Substitutions in an antibody Fv against CSL4

The starting design is an antibody Fv modelled with both chains resting on its target, exosome complex component CSL4. All structures and effects described here come from computation, not experiment.

Target sequence: MAPPARYCIPGERLCSTEEATAGSGTYTRHGFIFSSLAGCLERKNEDNELPVVSVVRDSESQLLPNVGAVVTCKVCSINSRFAKVHILYVGSTPLKSTFRGTIRREDIRATEKDKVEVYKSFRPSDIVLAKVISLGDAQSNYLLSTAENELGVVVARSEAGVQMVPISWCEMQCPRTHTKEFRKVARVQPQFLQT

Starting design: VH: EVTLKESGPALVKPTQTLTLTCTFSGFSLKNQQGAVGWIRQPPGKALEWLANINENDIKIYNPSLKNRLTISKDTSKNQVVLTMTNMDPVDTATYYCARKYGFFLEVWGQGTMVTVSS VL: DIQMTQSPSSLSASVGDRVTITCLASEDNILFLAWYQQKPGKAPKLLIYANLTLQSGVPSRFSGSGSGTDYTLTISSLQPEDFATYYCQQHTVANQTFGGGTKVEIK

Numbering is sequential along each chain. Binder residues are marked heavy or light, and unmarked residues belong to the target. The heavy framework lies against P10, Y27, R29 and S36, while CDR-H2 meets R57, L63 and T93. Heavy F103, light L31 and light H91 gather around Y89, and light L52 rests on V165. Each step starts from the working design, the best one so far.

Step 1 changes light T to Y at position 53, a CDR-L2 site with no steady target contact. The variant is predicted to outperform the starting design and is kept. The tyrosine lies against P166, V188 and F192, so its ring probably reaches a nonpolar patch that threonine is too short to cover.

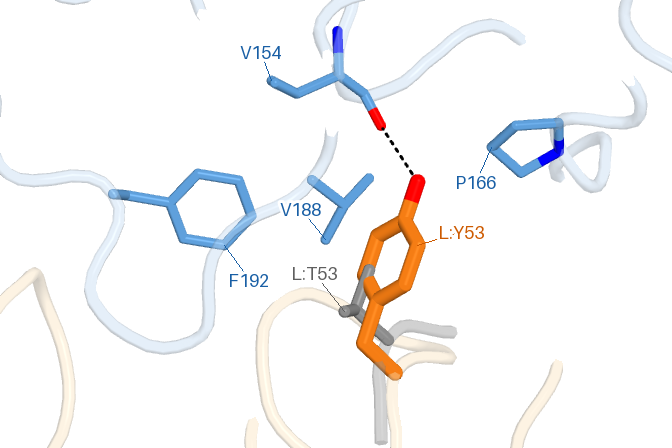
Light T to Y at position 53, with the old side chain gray, the new one orange, and target V154, P166, V188 and F192 blue. Throughout, dashed lines are the polar contacts of just the one model drawn; some don't hold up in repeat predictions, and the text doesn't count them.

Step 2 changes heavy N to K at position 56 and light A to W at position 50. The asparagine grazes L63, while the alanine touches F192 and makes a backbone hydrogen bond to Q163. Predicted binding is enhanced, and both substitutions carry forward. The tryptophan keeps that bond and covers L129, V154, V155 and V188, whereas the lysine only brushes L63 and N66. Burying this hydrophobic surface may help, though this step cannot separate the two substitutions.

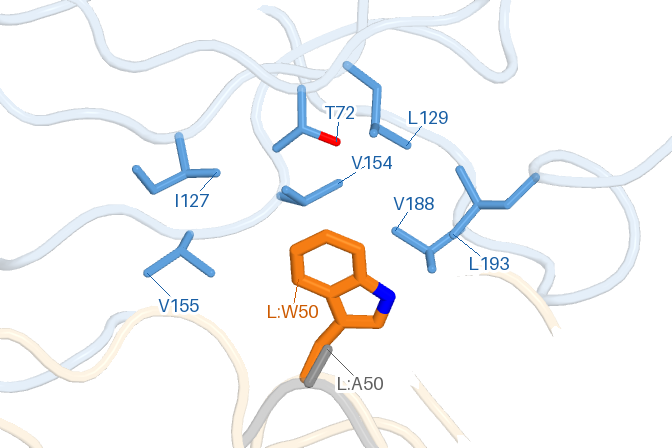
Light A to W at position 50, with target L129, V154, V155 and V188.

Step 3 changes heavy Y to F at position 61, light D to N at 28, light T to R at 92 and light V to Y at 93. The original tyrosine hydrogen-bonds to R57, the aspartate has no steady contact, the threonine's backbone bonds to Y89, and the valine grazes Y89. The variant likely binds far more loosely and is dropped. No reliable pose emerges. Phenylalanine lacks a hydroxyl to offer R57, but any of the four could be responsible.

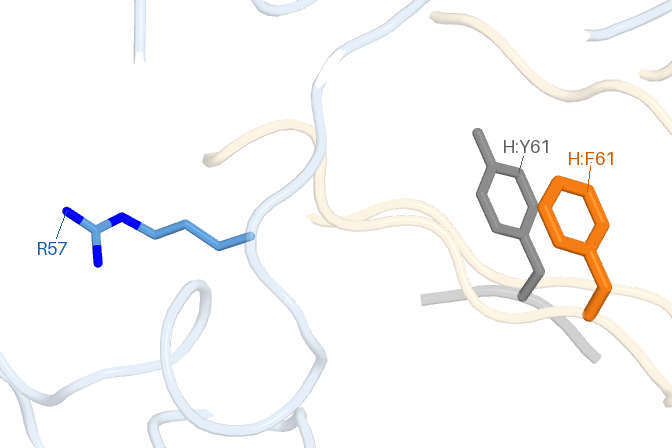
Heavy Y to F at position 61, with target R57.

Step 4 changes light Y to M at position 53, which rests on P166 and V188, and light T to W at 92, whose backbone bonds to Y89. Predicted binding falls steeply, so the working design stands. Methionine retains only P166, and the tryptophan leans on L88 without the Y89 bond. Either loss could contribute.

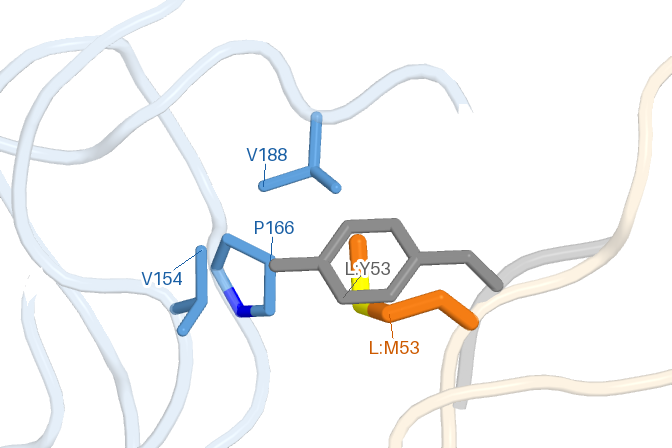
Light Y to M at position 53, with target V154, P166 and V188.

Step 5 changes heavy K to M at position 56, heavy E to N at 106, light N to H at 51 and light Y to I at 53. The lysine brushes L63 and N66, the glutamate has no steady contact, the light asparagine hydrogen-bonds to Q163, and the tyrosine covers P166 and V188. The variant is expected to lose much affinity and is discarded. Methionine settles on L63, but histidine only skims Q163 and isoleucine only skims V188. A loosened CDR-L2 is a plausible cause.

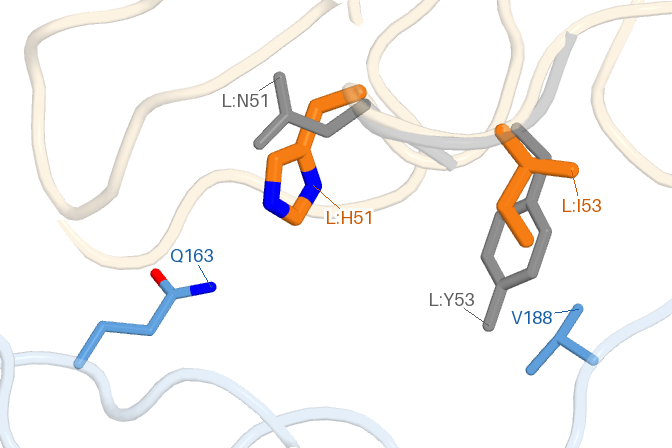
Light Y to I at position 53 and N to H at 51, with target Q163 and V188 and the old binder laid onto the new pose.

Step 6 changes heavy A to D at position 35, light D to S at 28, light F to V at 32 and light N to S at 51. Beforehand, the alanine grazes S92, the light aspartate has no steady contact, the phenylalanine touches T72, Y89 and I127, and the asparagine bonds to Q163. Predicted binding is little different, and nothing is kept. The new aspartate hydrogen-bonds to S92 and light S51 preserves the Q163 bond, while valine loses the ring's contacts. Gains and losses may cancel, or each may matter little.

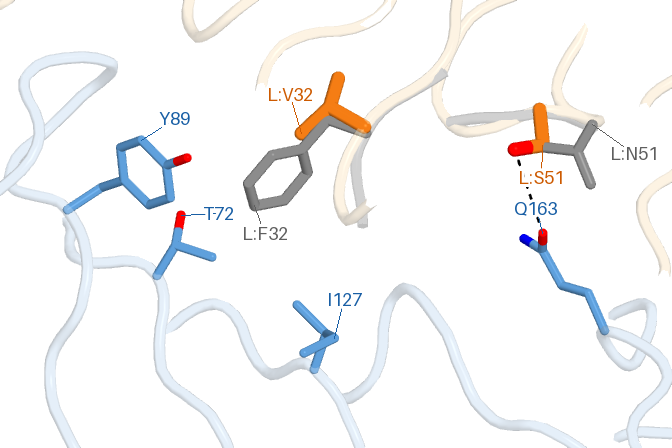
Light F to V at position 32 and N to S at 51, with target T72, Y89, I127 and Q163.

Step 7 changes heavy Q to S at position 33, which lies against Q194, and heavy K to Y at 59, which grazes E60. The pair is predicted to underperform the working design and is dropped. Serine makes no steady contact, and tyrosine rests on E60. Shortening the glutamine or removing a positive charge near a glutamate could each be costly.

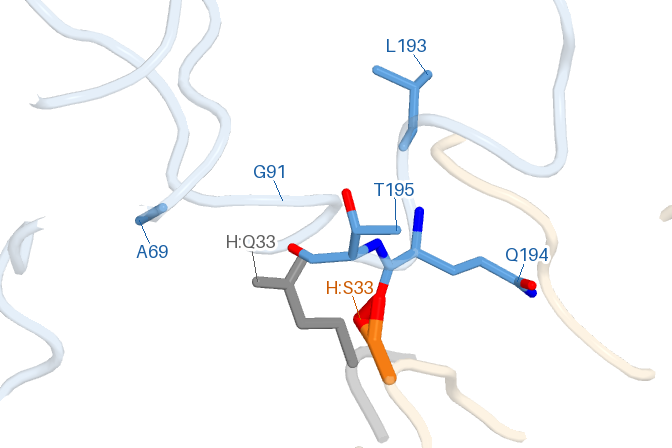
Heavy Q to S at position 33, with target A69, G91, L193, Q194 and T195.

Step 8 changes heavy A to R at position 35, a CDR-H1 site in faint contact with S92. Modelled binding is reduced, so alanine stays. Arginine hydrogen-bonds to S92, but heavy I60 leaves P94 and heavy Y101 leaves Q194. The smaller aspartate makes such a bond in step 6 without a net loss, so arginine's bulk or charge may unsettle its surroundings.

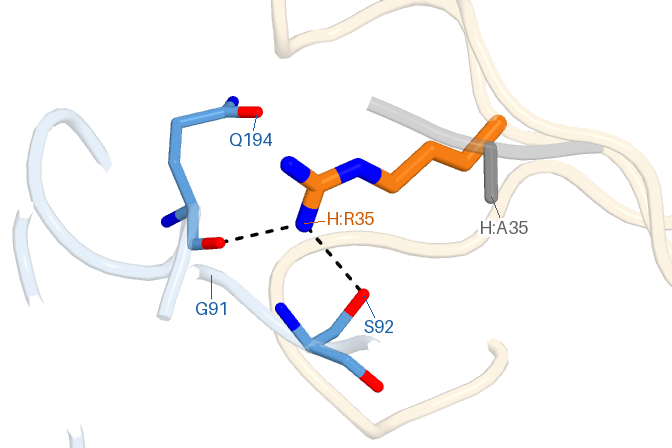
Heavy A to R at position 35, with target G91, S92 and Q194.

Step 9 changes light F to L at position 32, where the CDR-L1 ring touches T72, Y89 and I127. The variant likely binds about as before and is not adopted. Leucine holds only Y89. Together with the valine of step 6, this suggests that the ring's wider contacts add little.

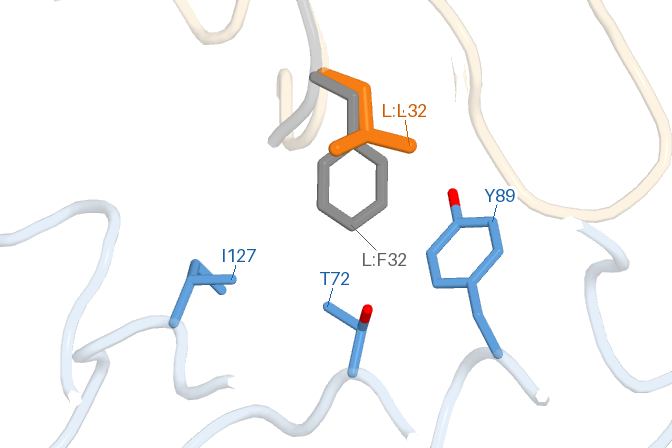
Light F to L at position 32, with target T72, Y89 and I127.

Step 10 changes light W to D at position 50, where the indole covers L129, V154, V155 and V188. Predicted binding drops sharply, and tryptophan stays. The variant has no dependable pose to inspect, but a short, charged side chain is probably a poor partner for this hydrophobic surface.

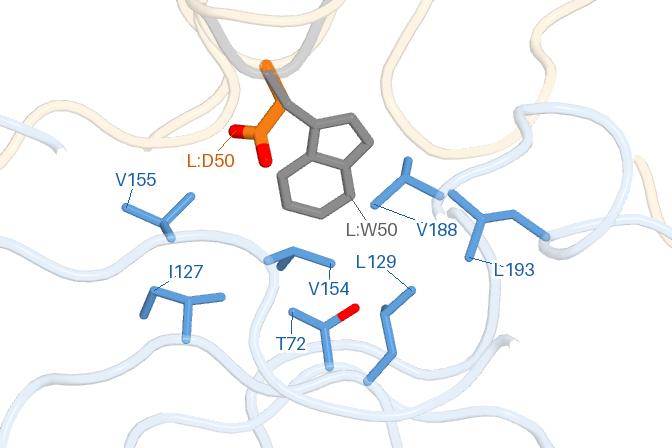
Light W to D at position 50, laid onto the earlier design's pose, with target L129, V154, V155 and V188.

Step 11 changes heavy F to M at position 103, a CDR-H3 residue touching Y89, S92 and L193. The variant is expected to gain affinity and becomes the working design. Methionine fits against T72 and Y89, while heavy K100 reaches S92 and light W50 reaches I127. A flexible nonpolar chain may let its neighbours settle better than the rigid ring does.

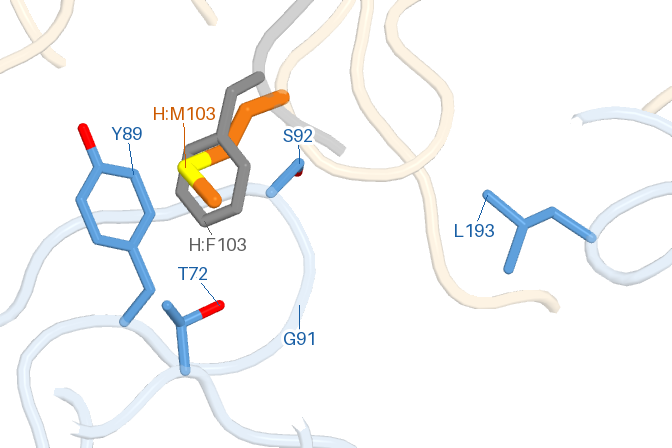
Heavy F to M at position 103, with target T72, Y89, S92 and L193.

Step 12 changes light W back to A at position 50, which now covers I127, L129, V154 and V155. The variant is a much weaker predicted binder and is discarded. Alanine merely skims V154 and Q163, and heavy M103 loses T72. This isolates the tryptophan from step 2 and, since alanine adds no charge, points to hydrophobic coverage as its contribution.

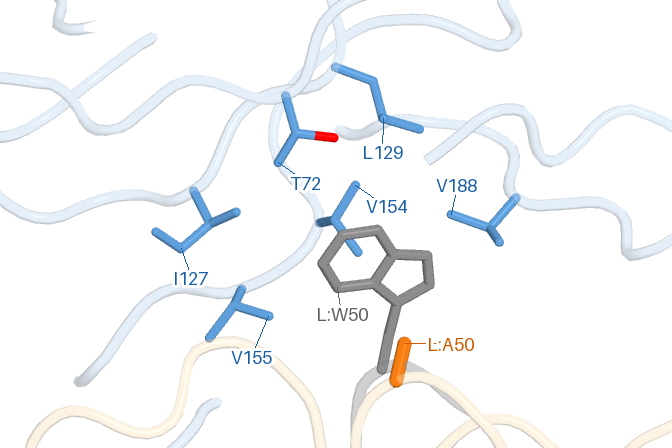
Light W to A at position 50, with target I127, L129, V154 and V155.

Step 13 changes light N to W at position 51, where the amide rests on Q163 and hydrogen-bonds to it. The variant is predicted to underperform the working design and is dropped. Tryptophan touches V155 and Q163 but forfeits the bond. A small polar residue seems to suit this site, consistent with the serine and histidine variants.

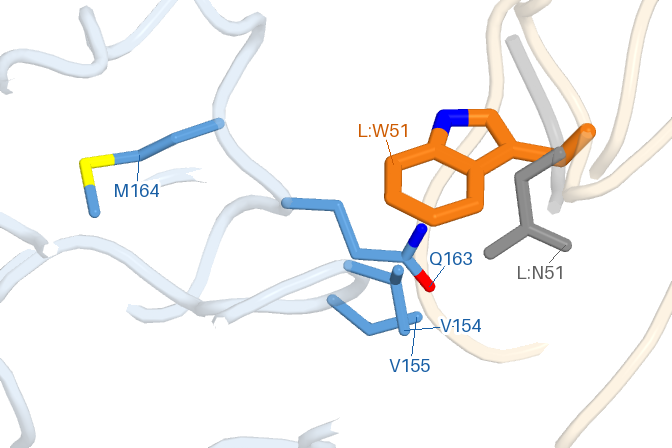
Light N to W at position 51, with target V154, V155, Q163 and M164.

Step 14 changes heavy G to R at position 102, a CDR-H3 residue that brushes G91 and S92. Computed binding is essentially unaltered, and glycine stays. The backbones of heavy R102 and heavy M103 bond to S92, but light W50 loses I127 and V155, which may offset the gain.

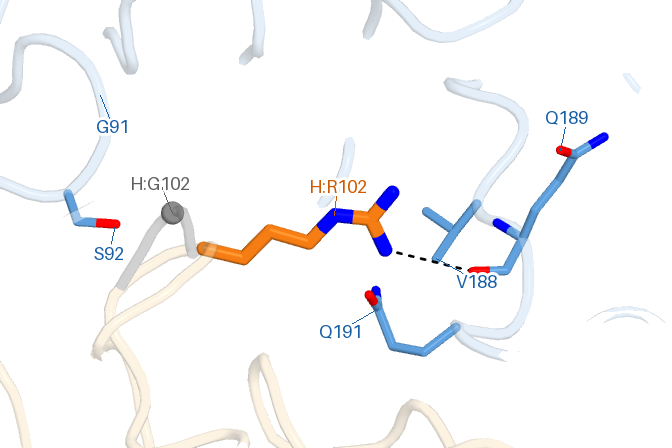
Heavy G to R at position 102, with target G91, S92, V188, Q189 and Q191.

Step 15 changes heavy Y to F at position 101, which has no steady contact in the working design. The variant likely binds much as before and is not kept. Phenylalanine finds no lasting partner either, so the hydroxyl appears dispensable.

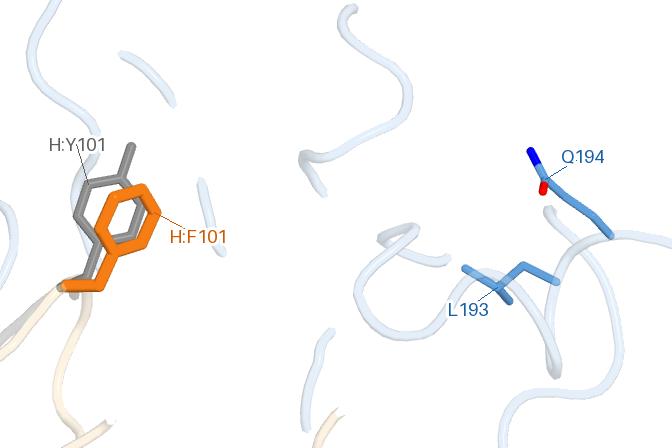
Heavy Y to F at position 101, with target L193 and Q194.

Step 16 changes heavy Q to N at position 32, heavy G to K at 34, light L to S at 31 and light Y to W at 53. The glutamine has no steady contact, the glycine grazes S92, and the leucine touches L88 and Y89. The tyrosine covers P166 and V188 and bonds to the V154 backbone. Predicted binding rises, and all four are kept. Asparagine touches A69 and pairs backbone to backbone with S92, which lysine only grazes. Serine meets V155 and hydrogen-bonds to Q163. Tryptophan keeps the V154 bond and lies against V154, P166 and V185. The new bonds and broader ring may all help, but none is tested alone.

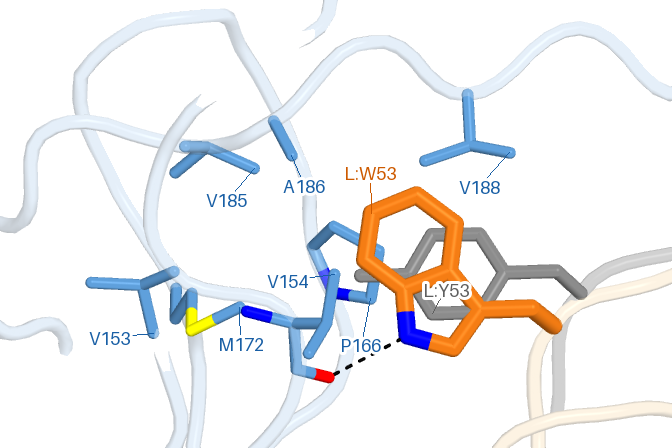
Light Y to W at position 53, with target V154, P166, V185 and V188.

The step 16 design is the best overall and is predicted to bind far better than the start. It carries heavy N32, heavy K34, heavy K56, heavy M103, light S31, light W50 and light W53.

Final design: VH: EVTLKESGPALVKPTQTLTLTCTFSGFSLKNNQKAVGWIRQPPGKALEWLANINEKDIKIYNPSLKNRLTISKDTSKNQVVLTMTNMDPVDTATYYCARKYGMFLEVWGQGTMVTVSS VL: DIQMTQSPSSLSASVGDRVTITCLASEDNISFLAWYQQKPGKAPKLLIYWNLWLQSGVPSRFSGSGSGTDYTLTISSLQPEDFATYYCQQHTVANQTFGGGTKVEIK

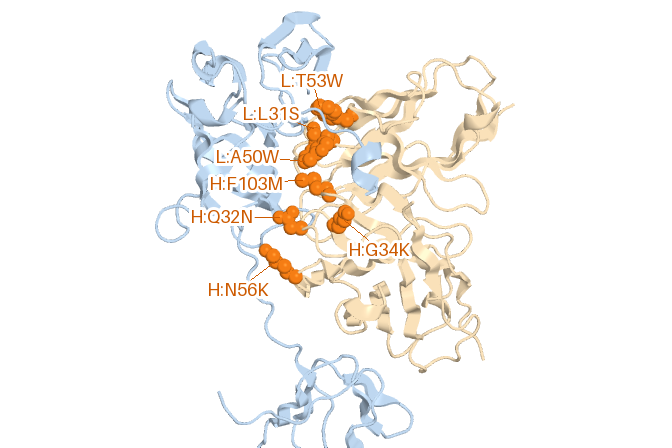
The final complex, with the target pale blue, the binder pale orange and side chains that differ from the start as orange spheres.

The predictions favor a binder that covers this target's hydrophobic surface with CDR-L2. That means tryptophan at light 50 against L129, V154 and V155, and a large aromatic able to donate a hydrogen bond at light 53, beside P166 and the V154 backbone. Between them, light 51 does best as a small polar partner for Q163. Methionine is preferred to phenylalanine at heavy 103, against T72 and Y89. The heavy framework and CDR-H2 supply further contacts around P10, S36 and R57, though their individual worth is untested. Light 32, heavy 101 and heavy 102 tolerate the substitutions tried.

The predictions argue against a small or acidic residue at light 50, a bulky ring at light 51 and arginine at heavy 35. Nonaromatic replacements at light 53 and large residues at light 92 also look unfavorable, although they appear only alongside other substitutions.